# Substitutions in a minibinder against a bacterial nucleotidyl transferase domain

The target is a bacterial polymerase nucleotidyl transferase domain-containing protein.

Target sequence: MQKKLSSSVKIFYPQYSKEEVLEKIREALPQLSENLPLVLVVLFGSYAKGNFTAFSDIDLLVVYEDPIREDAFKIVKKSIRLRGLEPHVYSLSEFKEMENTISKMIENGVIILDKTK

Starting binder sequence: NKILDKIEDDFHTALAKLDMFLSKQGRRIAEEAGDEDLEAYLALQVKRASIAMKREFMKVMAVLRQ

Co-folded model of the target and the binder:
Amino acid sequence: MQKKLSSSVKIFYPQYSKEEVLEKIREALPQLSENLPLVLVVLFGSYAKGNFTAFSDIDLLVVYEDPIREDAFKIVKKSIRLRGLEPHVYSLSEFKEMENTISKMIENGVIILDKTK
Amino acid sequence: NKILDKIEDDFHTALAKLDMFLSKQGRRIAEEAGDEDLEAYLALQVKRASIAMKREFMKVMAVLRQ
Repeated sequence: MQKKLSSSVKIFYPQYSKEEVLEKIREALPQLSENLPLVLVVLFGSYAKGNFTAFSDIDLLVVYEDPIREDAFKIVKKSIRLRGLEPHVYSLSEFKEMENTISKMIENGVIILDKTK
Repeated sequence: NKILDKIEDDFHTALAKLDMFLSKQGRRIAEEAGDEDLEAYLALQVKRASIAMKREFMKVMAVLRQ
């Protein structure tokens, strides 16, 4: 969304609020779950913190049950139709190998789905 | 062996950071091209490269742990 402050200055506003992003992701989960066996879904980064801009990525962790599927990234992008979505898609085994790094990145994220506990 | 365990952990940490960087570049490239299929293709190539690197790294680790 774009709003003009003066004839010579433009300010770009994010298309979605944090709440709209969360709702759109939650709405997509049933169909996504039919195509990919989800284990953990976490919104993180600037959208989770609330300090996003019009140019910020929507960072989303998606972890699915083993084995690795080459089509997993494509399935997520097609299921969650959000402009700026940056999915980080891992099988459970891959996630566990990189858990130290990923856990730090999602530390203050919004957990949308968690079947690990 | 604590040294080898640390090396392995550092490798996976570095690989995770590289995966995230390349994913963001792939999306930027695909957006500039106006081609969503290109983004998925690039993400797949990055995934395949990561798997191959892990496989080769683990062969080296197996030799070192003997």

All structures and outcomes here are computed predictions, with no experimental measurement behind them.

## Around the target's E70, E94 and E97

Round 1. Once K47->H is in place, the binder is predicted to hold the target far more loosely. In the parent sequence, K47 on binder helix 2 packs against the target's E94, forms a salt bridge with it and hydrogen-bonds to the backbone of target V89. The variant cannot be placed reliably, but a shorter, mostly neutral histidine probably lacks the reach and charge for this site. K47 stays.

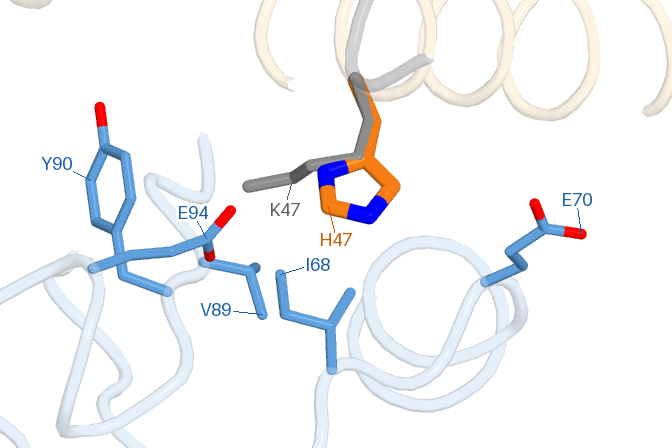
K47->H overlaid on the parent pose near target V89, Y90 and E94, with the old side chain gray, the new one orange and target residues blue. Only one of the repeated predictions is pictured each time, with dashes for its possible hydrogen bonds; the description keeps to bonds found in a majority of the models.

Round 2. When H12->Y/D37->W is introduced into the parent sequence, predicted binding declines sharply. H12 on binder helix 1 rests against target E97, while D37 on helix 2 only grazes target K74. Both replacements add aromatic bulk, but without a trustworthy pose there are no contacts to show which does the harm. Neither is kept.

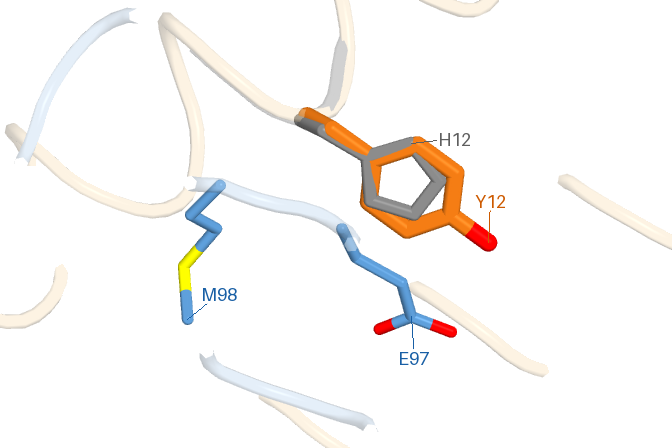
H12->Y overlaid on the parent pose, beside target E97 and M98.

Round 3. Variant R48->K gives roughly the same predicted affinity. The arginine on binder helix 2 forms a salt bridge with target E70, which the shorter lysine hardly reaches. That bridge therefore seems to contribute little, at least while the positive charge remains. The parent sequence stands.

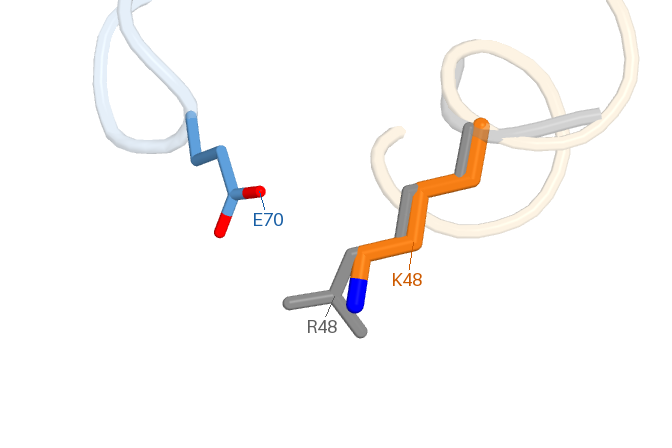
R48->K beside target E70.

Round 4. The modeled complex suggests that K47->G/R48->V greatly loosens binding relative to the parent sequence. Glycine and valine cannot form the salt bridges to target E94 and E70, and no dependable pose emerges. Rounds 1 and 3 make the loss of binder K47 the likelier cause, and glycine may also weaken the helix. The pair is dropped.

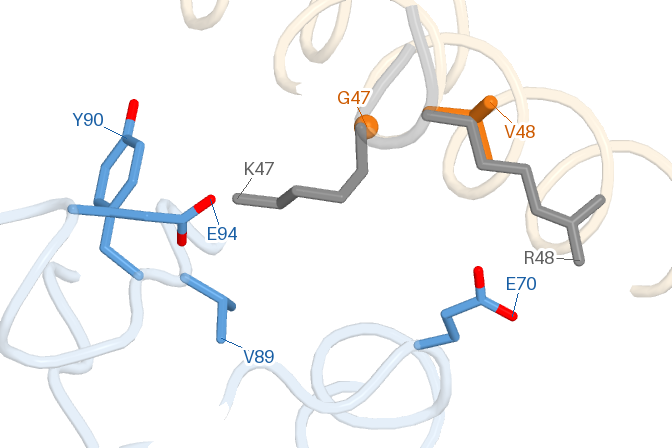
K47->G/R48->V overlaid on the parent pose, with target E70, V89, Y90 and E94.

## The target's F73 patch and its neighbors

Round 5. With S23->T/A40->L in place, the binder is predicted to bind more tightly. On helix 2, A40 contacts only target K74, whereas leucine spreads across target F73, K74 and K77. On helix 1, position 23 trades a hydrogen bond to target E86 for packing against F73. Elsewhere, binder D19 and M20 pick up target Y90, while M20 leaves target H88. Better burial of the F73 ring may explain the gain, though neither substitution is tested alone. Both enter the parent sequence.

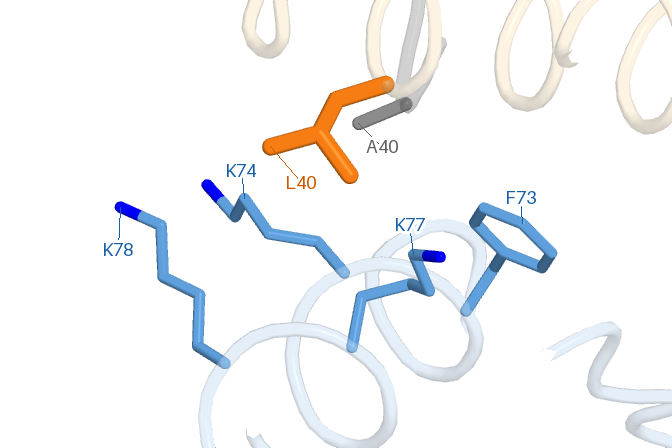
A40->L among target F73, K74, K77 and K78.

Round 6. When K47->Y/R48->K is introduced into the new parent sequence, predicted binding falls steeply. The tyrosine lies against target F73 and V89 and hydrogen-bonds to the V89 backbone, but the salt bridge to target E94 is gone. Binder K48 only brushes target E70, and binder D19 and M20 lose target Y90. Since R48->K alone makes little difference in round 3, aromatic packing appears to be a poor replacement for the charge of K47. The variant is set aside.

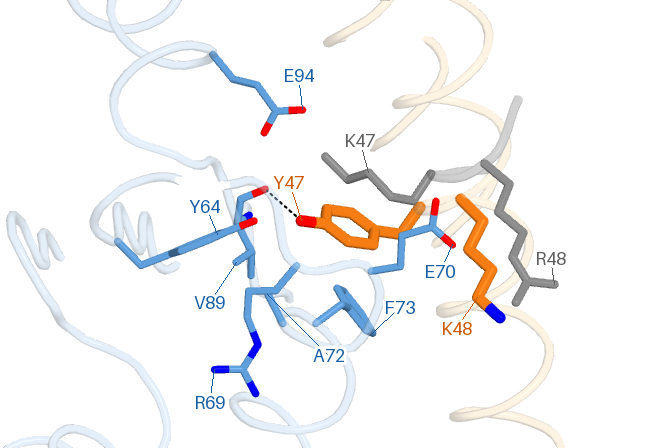
K47->Y/R48->K with target E70, F73, V89 and E94.

Round 7. Variant T13->F/I51->V brings a large loss of predicted affinity. In the parent sequence, T13 on helix 1 skims target T101, and I51 on helix 2 packs against target I68. Neither replacement keeps a stable contact, the binder shifts, and its D19 loses the hydrogen bond to target Y90. Added bulk at 13 or reduced reach at 51 could each unsettle the fit. Neither is carried forward.

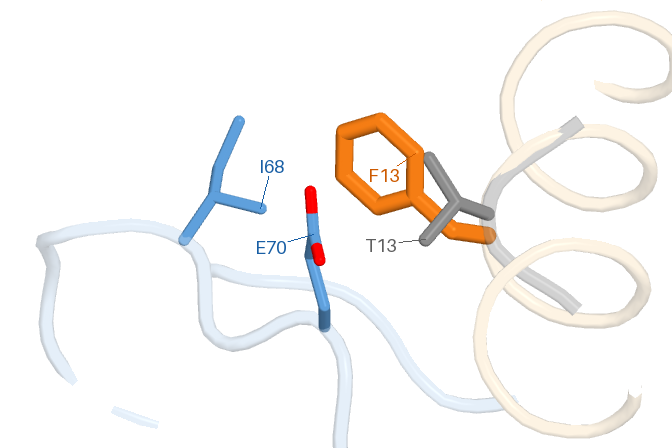
T13->F, with the old binder overlaid on the new pose and target I68 and E70 drawn.

## The target's D57 loop and E86 to Y90 strand

Round 8. The modeled complex indicates that K24->T/R27->K loosens binding greatly. Both parent residues, on binder helix 1, form salt bridges with target D57, and R27 also pairs with target E86. Afterward, T24 offers just a hydrogen bond to E86, while K27 keeps the D57 bridge and packs against target G84 and E86. Binder E31 also ends up near the like-charged D57. Poorer charge matching at this acidic patch is a plausible cause, and the parent sequence is retained.

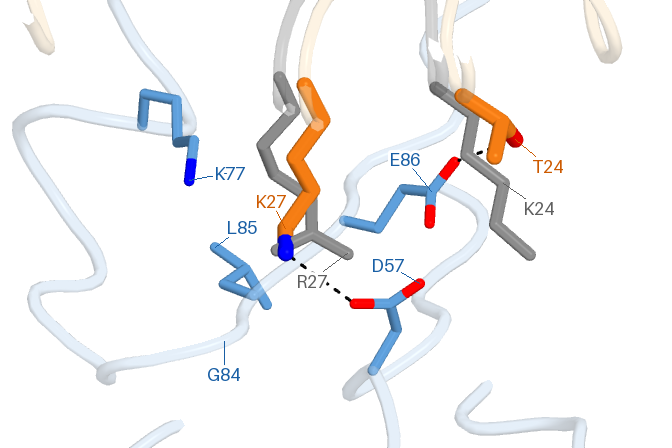
K24->T/R27->K facing target D57, G84 and E86.

Round 9. Once D19->H is made, the binder is predicted to bind much as before. The aspartate on helix 1 hydrogen-bonds to target Y90, whereas histidine makes only glancing contact, and binder I51 slips off target I68. Neither lost contact seems decisive in this pose. The parent sequence keeps D19.

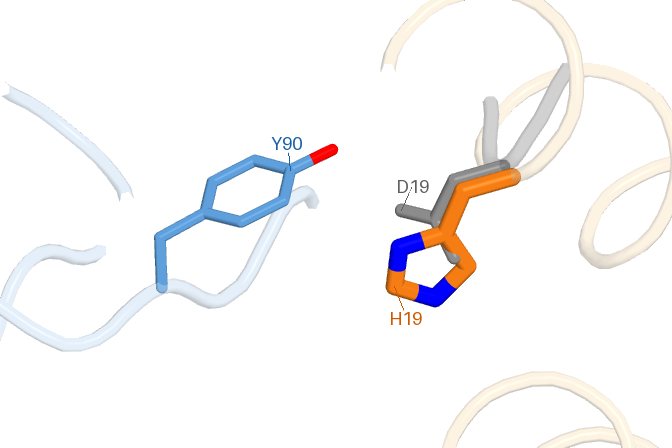
D19->H beside target Y90.

Round 10. When R27->E/K47->H is introduced, predicted binding declines sharply. The parent residues bridge to target D57 and E86 from position 27 and to target E94 from position 47, and the variant has no reliable placement. Glutamate would be expected to repel the acidic patch, but K47->H is already very damaging alone in round 1, so the cost of E27 is unknown. Both are discarded.

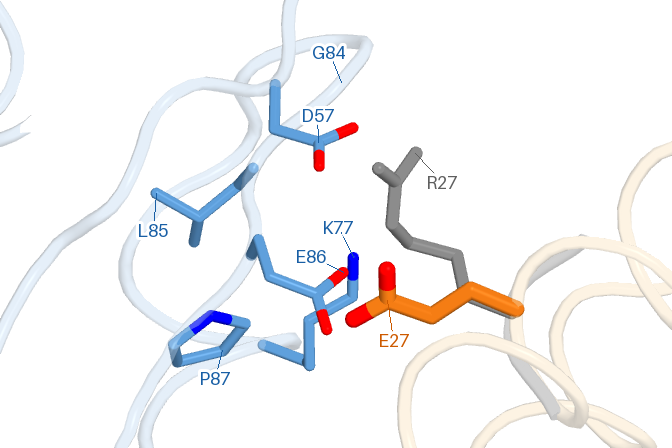
R27->E overlaid on the parent pose, near target D57, G84 and E86.

Round 11. Variant D19->H/T23->S yields a gain in predicted affinity. The pose shifts, and binder position 19 exchanges its hydrogen bond to target Y90 for one to H88, while also packing against target M105. The restored S23 gives up threonine's contact with target F73 and sits lightly by E86 and H88. Further along helix 1, D9 gains a salt bridge to target K104, and H12 moves from target E97 to N100 and T101. Because D19->H alone is neutral, the smaller serine may let the helix settle where histidine becomes useful, though T23->S is not tested separately. This variant becomes the parent sequence.

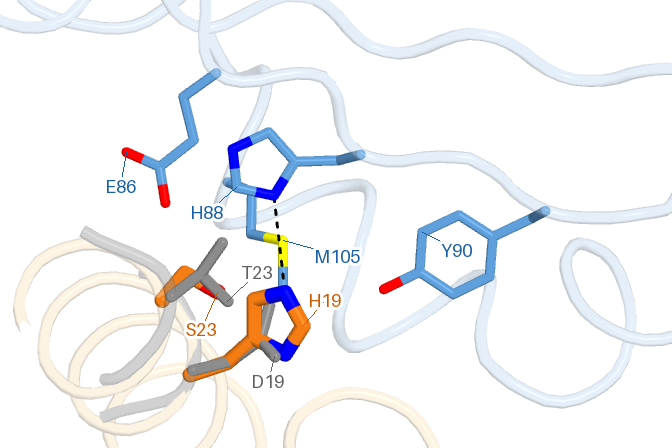
D19->H/T23->S, with the old binder overlaid on the new pose, near target E86, H88, Y90 and M105.

## Along binder helix 2

Round 12. The modeled complex suggests that D9->V/E39->Q loosens binding relative to this parent sequence. On helix 1, valine loses the salt bridge to target K104 and scarcely meets target N100. On helix 2, glutamine reduces the bridge with target K77 to a hydrogen bond and no longer packs against target F73. The pose moves, returning binder H12 to target E97. The acidic side chains may help hold the binder in register, although their shares cannot be separated. D9 and E39 stay.

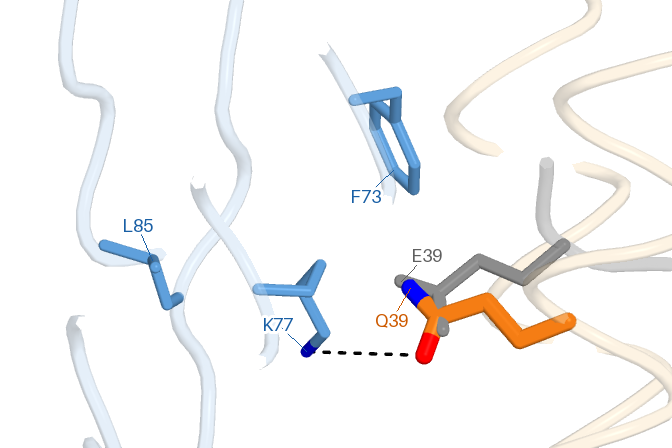
E39->Q with target F73, K77 and L85.

Round 13. With K54->Q in place, the binder is predicted to grip the target more tightly. The lysine on helix 2 hydrogen-bonds to the backbone of target E97 and lies against E97 and M98. Glutamine keeps the backbone bond and the M98 contact, and adds a hydrogen bond to target T101. Its neutral amide can both donate and accept hydrogen bonds, which probably suits this spot better than a charged amine. Q54 joins the parent sequence.

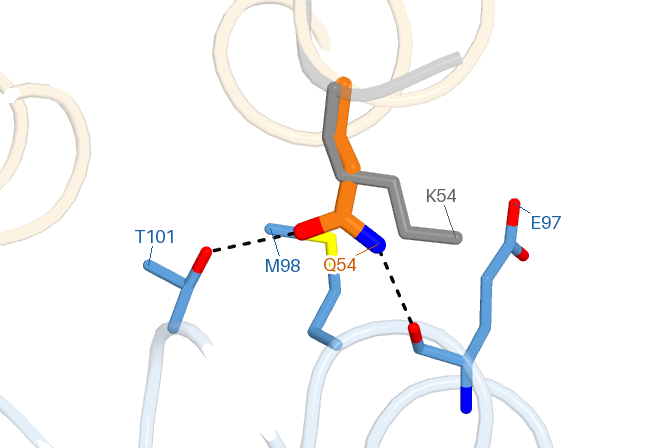
K54->Q beside target E97, M98 and T101.

Round 14. When L44->I/K47->L is introduced, predicted binding declines. Binder position 44 only grazes target E70 with either side chain. L47 still packs against target Y90, but loses the E94 salt bridge and the hydrogen bond to the V89 backbone. This again points to the lysine's charged tip, which a hydrocarbon cannot replace. The parent sequence is unchanged.

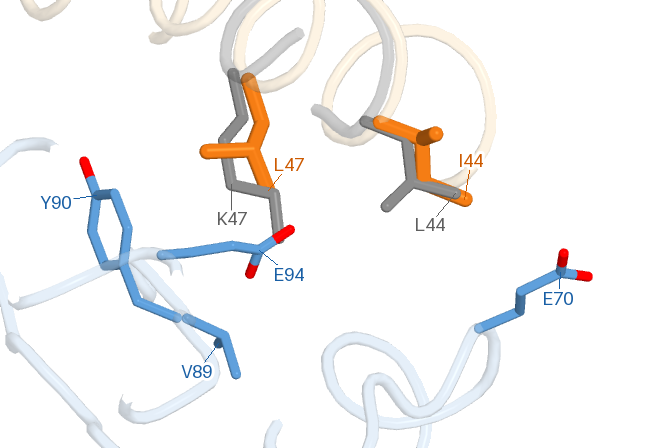
L44->I/K47->L with target E70, V89, Y90 and E94.

## Binder helix 1 and the target's E97 edge

Round 15. Variant S23->N/R55->V shows a loss of predicted affinity. Where serine hardly touches target H88, asparagine packs against it and forms a hydrogen bond, while binder H19 loses its own bond to that residue. On helix 2, valine gives up the packing and salt bridge that R55 makes with target E97. Either competition for H88 or the loss at E97 could be responsible, and neither substitution is kept.

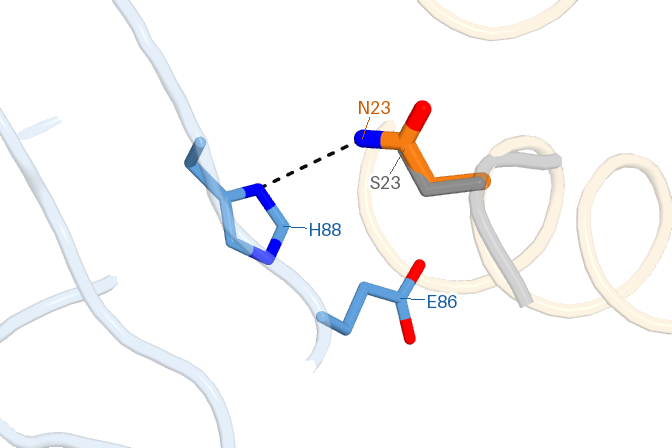
S23->N beside target E86 and H88.

Round 16. The modeled complex suggests that R27->Y leaves binding about unchanged. The binder loses its salt bridge to target D57 and its contact with G84, but tyrosine lies against target E86 and P87 and hydrogen-bonds to the P87 backbone. Binder M20 also leaves target D59, and binder K24 loses its backbone hydrogen bond with E86. The new contacts apparently offset these losses, so a charge at 27 seems optional in this pose. The parent sequence keeps R27.

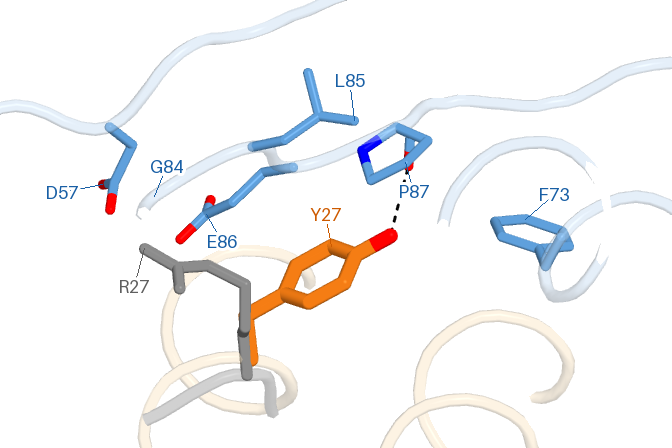
R27->Y near target D57, G84, E86 and P87.

Round 17. Once A16->K/R55->H is made, the binder is predicted to bind more loosely. A16 on helix 1 sits against target K104, and lysine extends that contact to target M105 while bringing a like charge near K104. Binder H55 retains only a hydrogen bond to target E97. Both variants lacking R55 fare worse, which hints that its salt bridge matters, but each carries a second substitution. The pair is not kept.

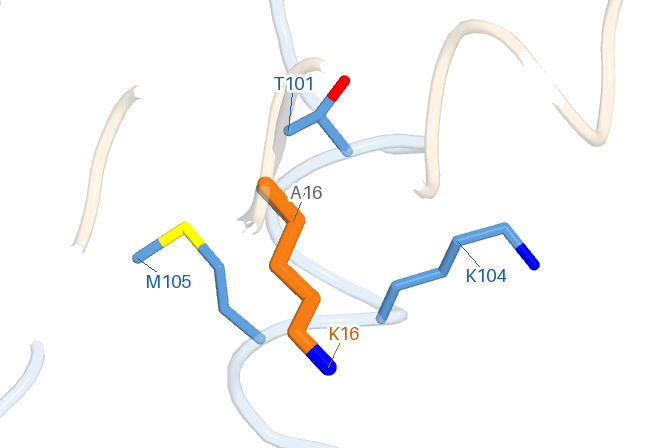
A16->K among target T101, K104 and M105.

## The whole interface

The best design is the round 13 variant, which differs from the start by D19->H/A40->L/K54->Q and is predicted to bind far better.

Final binder sequence: NKILDKIEDDFHTALAKLHMFLSKQGRRIAEEAGDEDLELYLALQVKRASIAMQREFMKVMAVLRQ

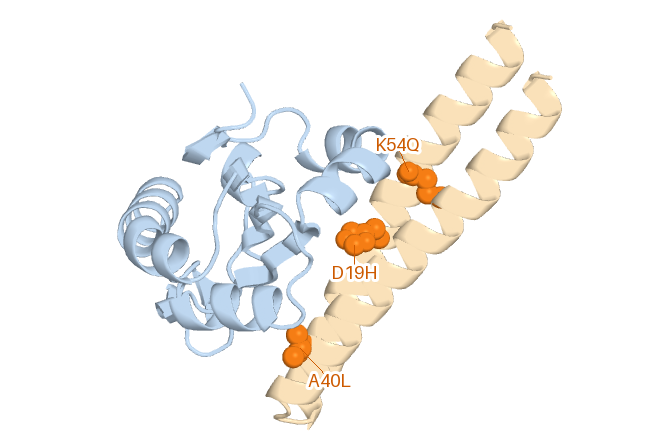
The final complex, with the target pale blue, the binder pale orange and the side chains that differ from the start as orange spheres.

On binder helix 2, the predictions most consistently favor lysine at 47, reaching target E94 and the V89 backbone. They favor a neutral amide at 54 beside target E97, M98 and T101, the only gain traced to a single substitution. Paired changes also support leucine at 40 against target F73, an acid at 39 for target K77 and arginine at 55 for target E97.

On helix 1, they favor histidine at 19 together with a small serine at 23 near target H88. The best design also keeps D9 and a compact A16 by target K104, M20 against target F44, H88 and M105, and K24 by target E86. Binder position 27 accepts arginine or tyrosine, and 48 accepts arginine or lysine.

The predictions argue against replacing binder K47. Less firmly, since the evidence comes from pairs, they disfavor removing the charges at 9, 24, 39 and 55, adding large aromatics at 12, 13 or 37, shortening I51 and placing a lysine next to the target's K104.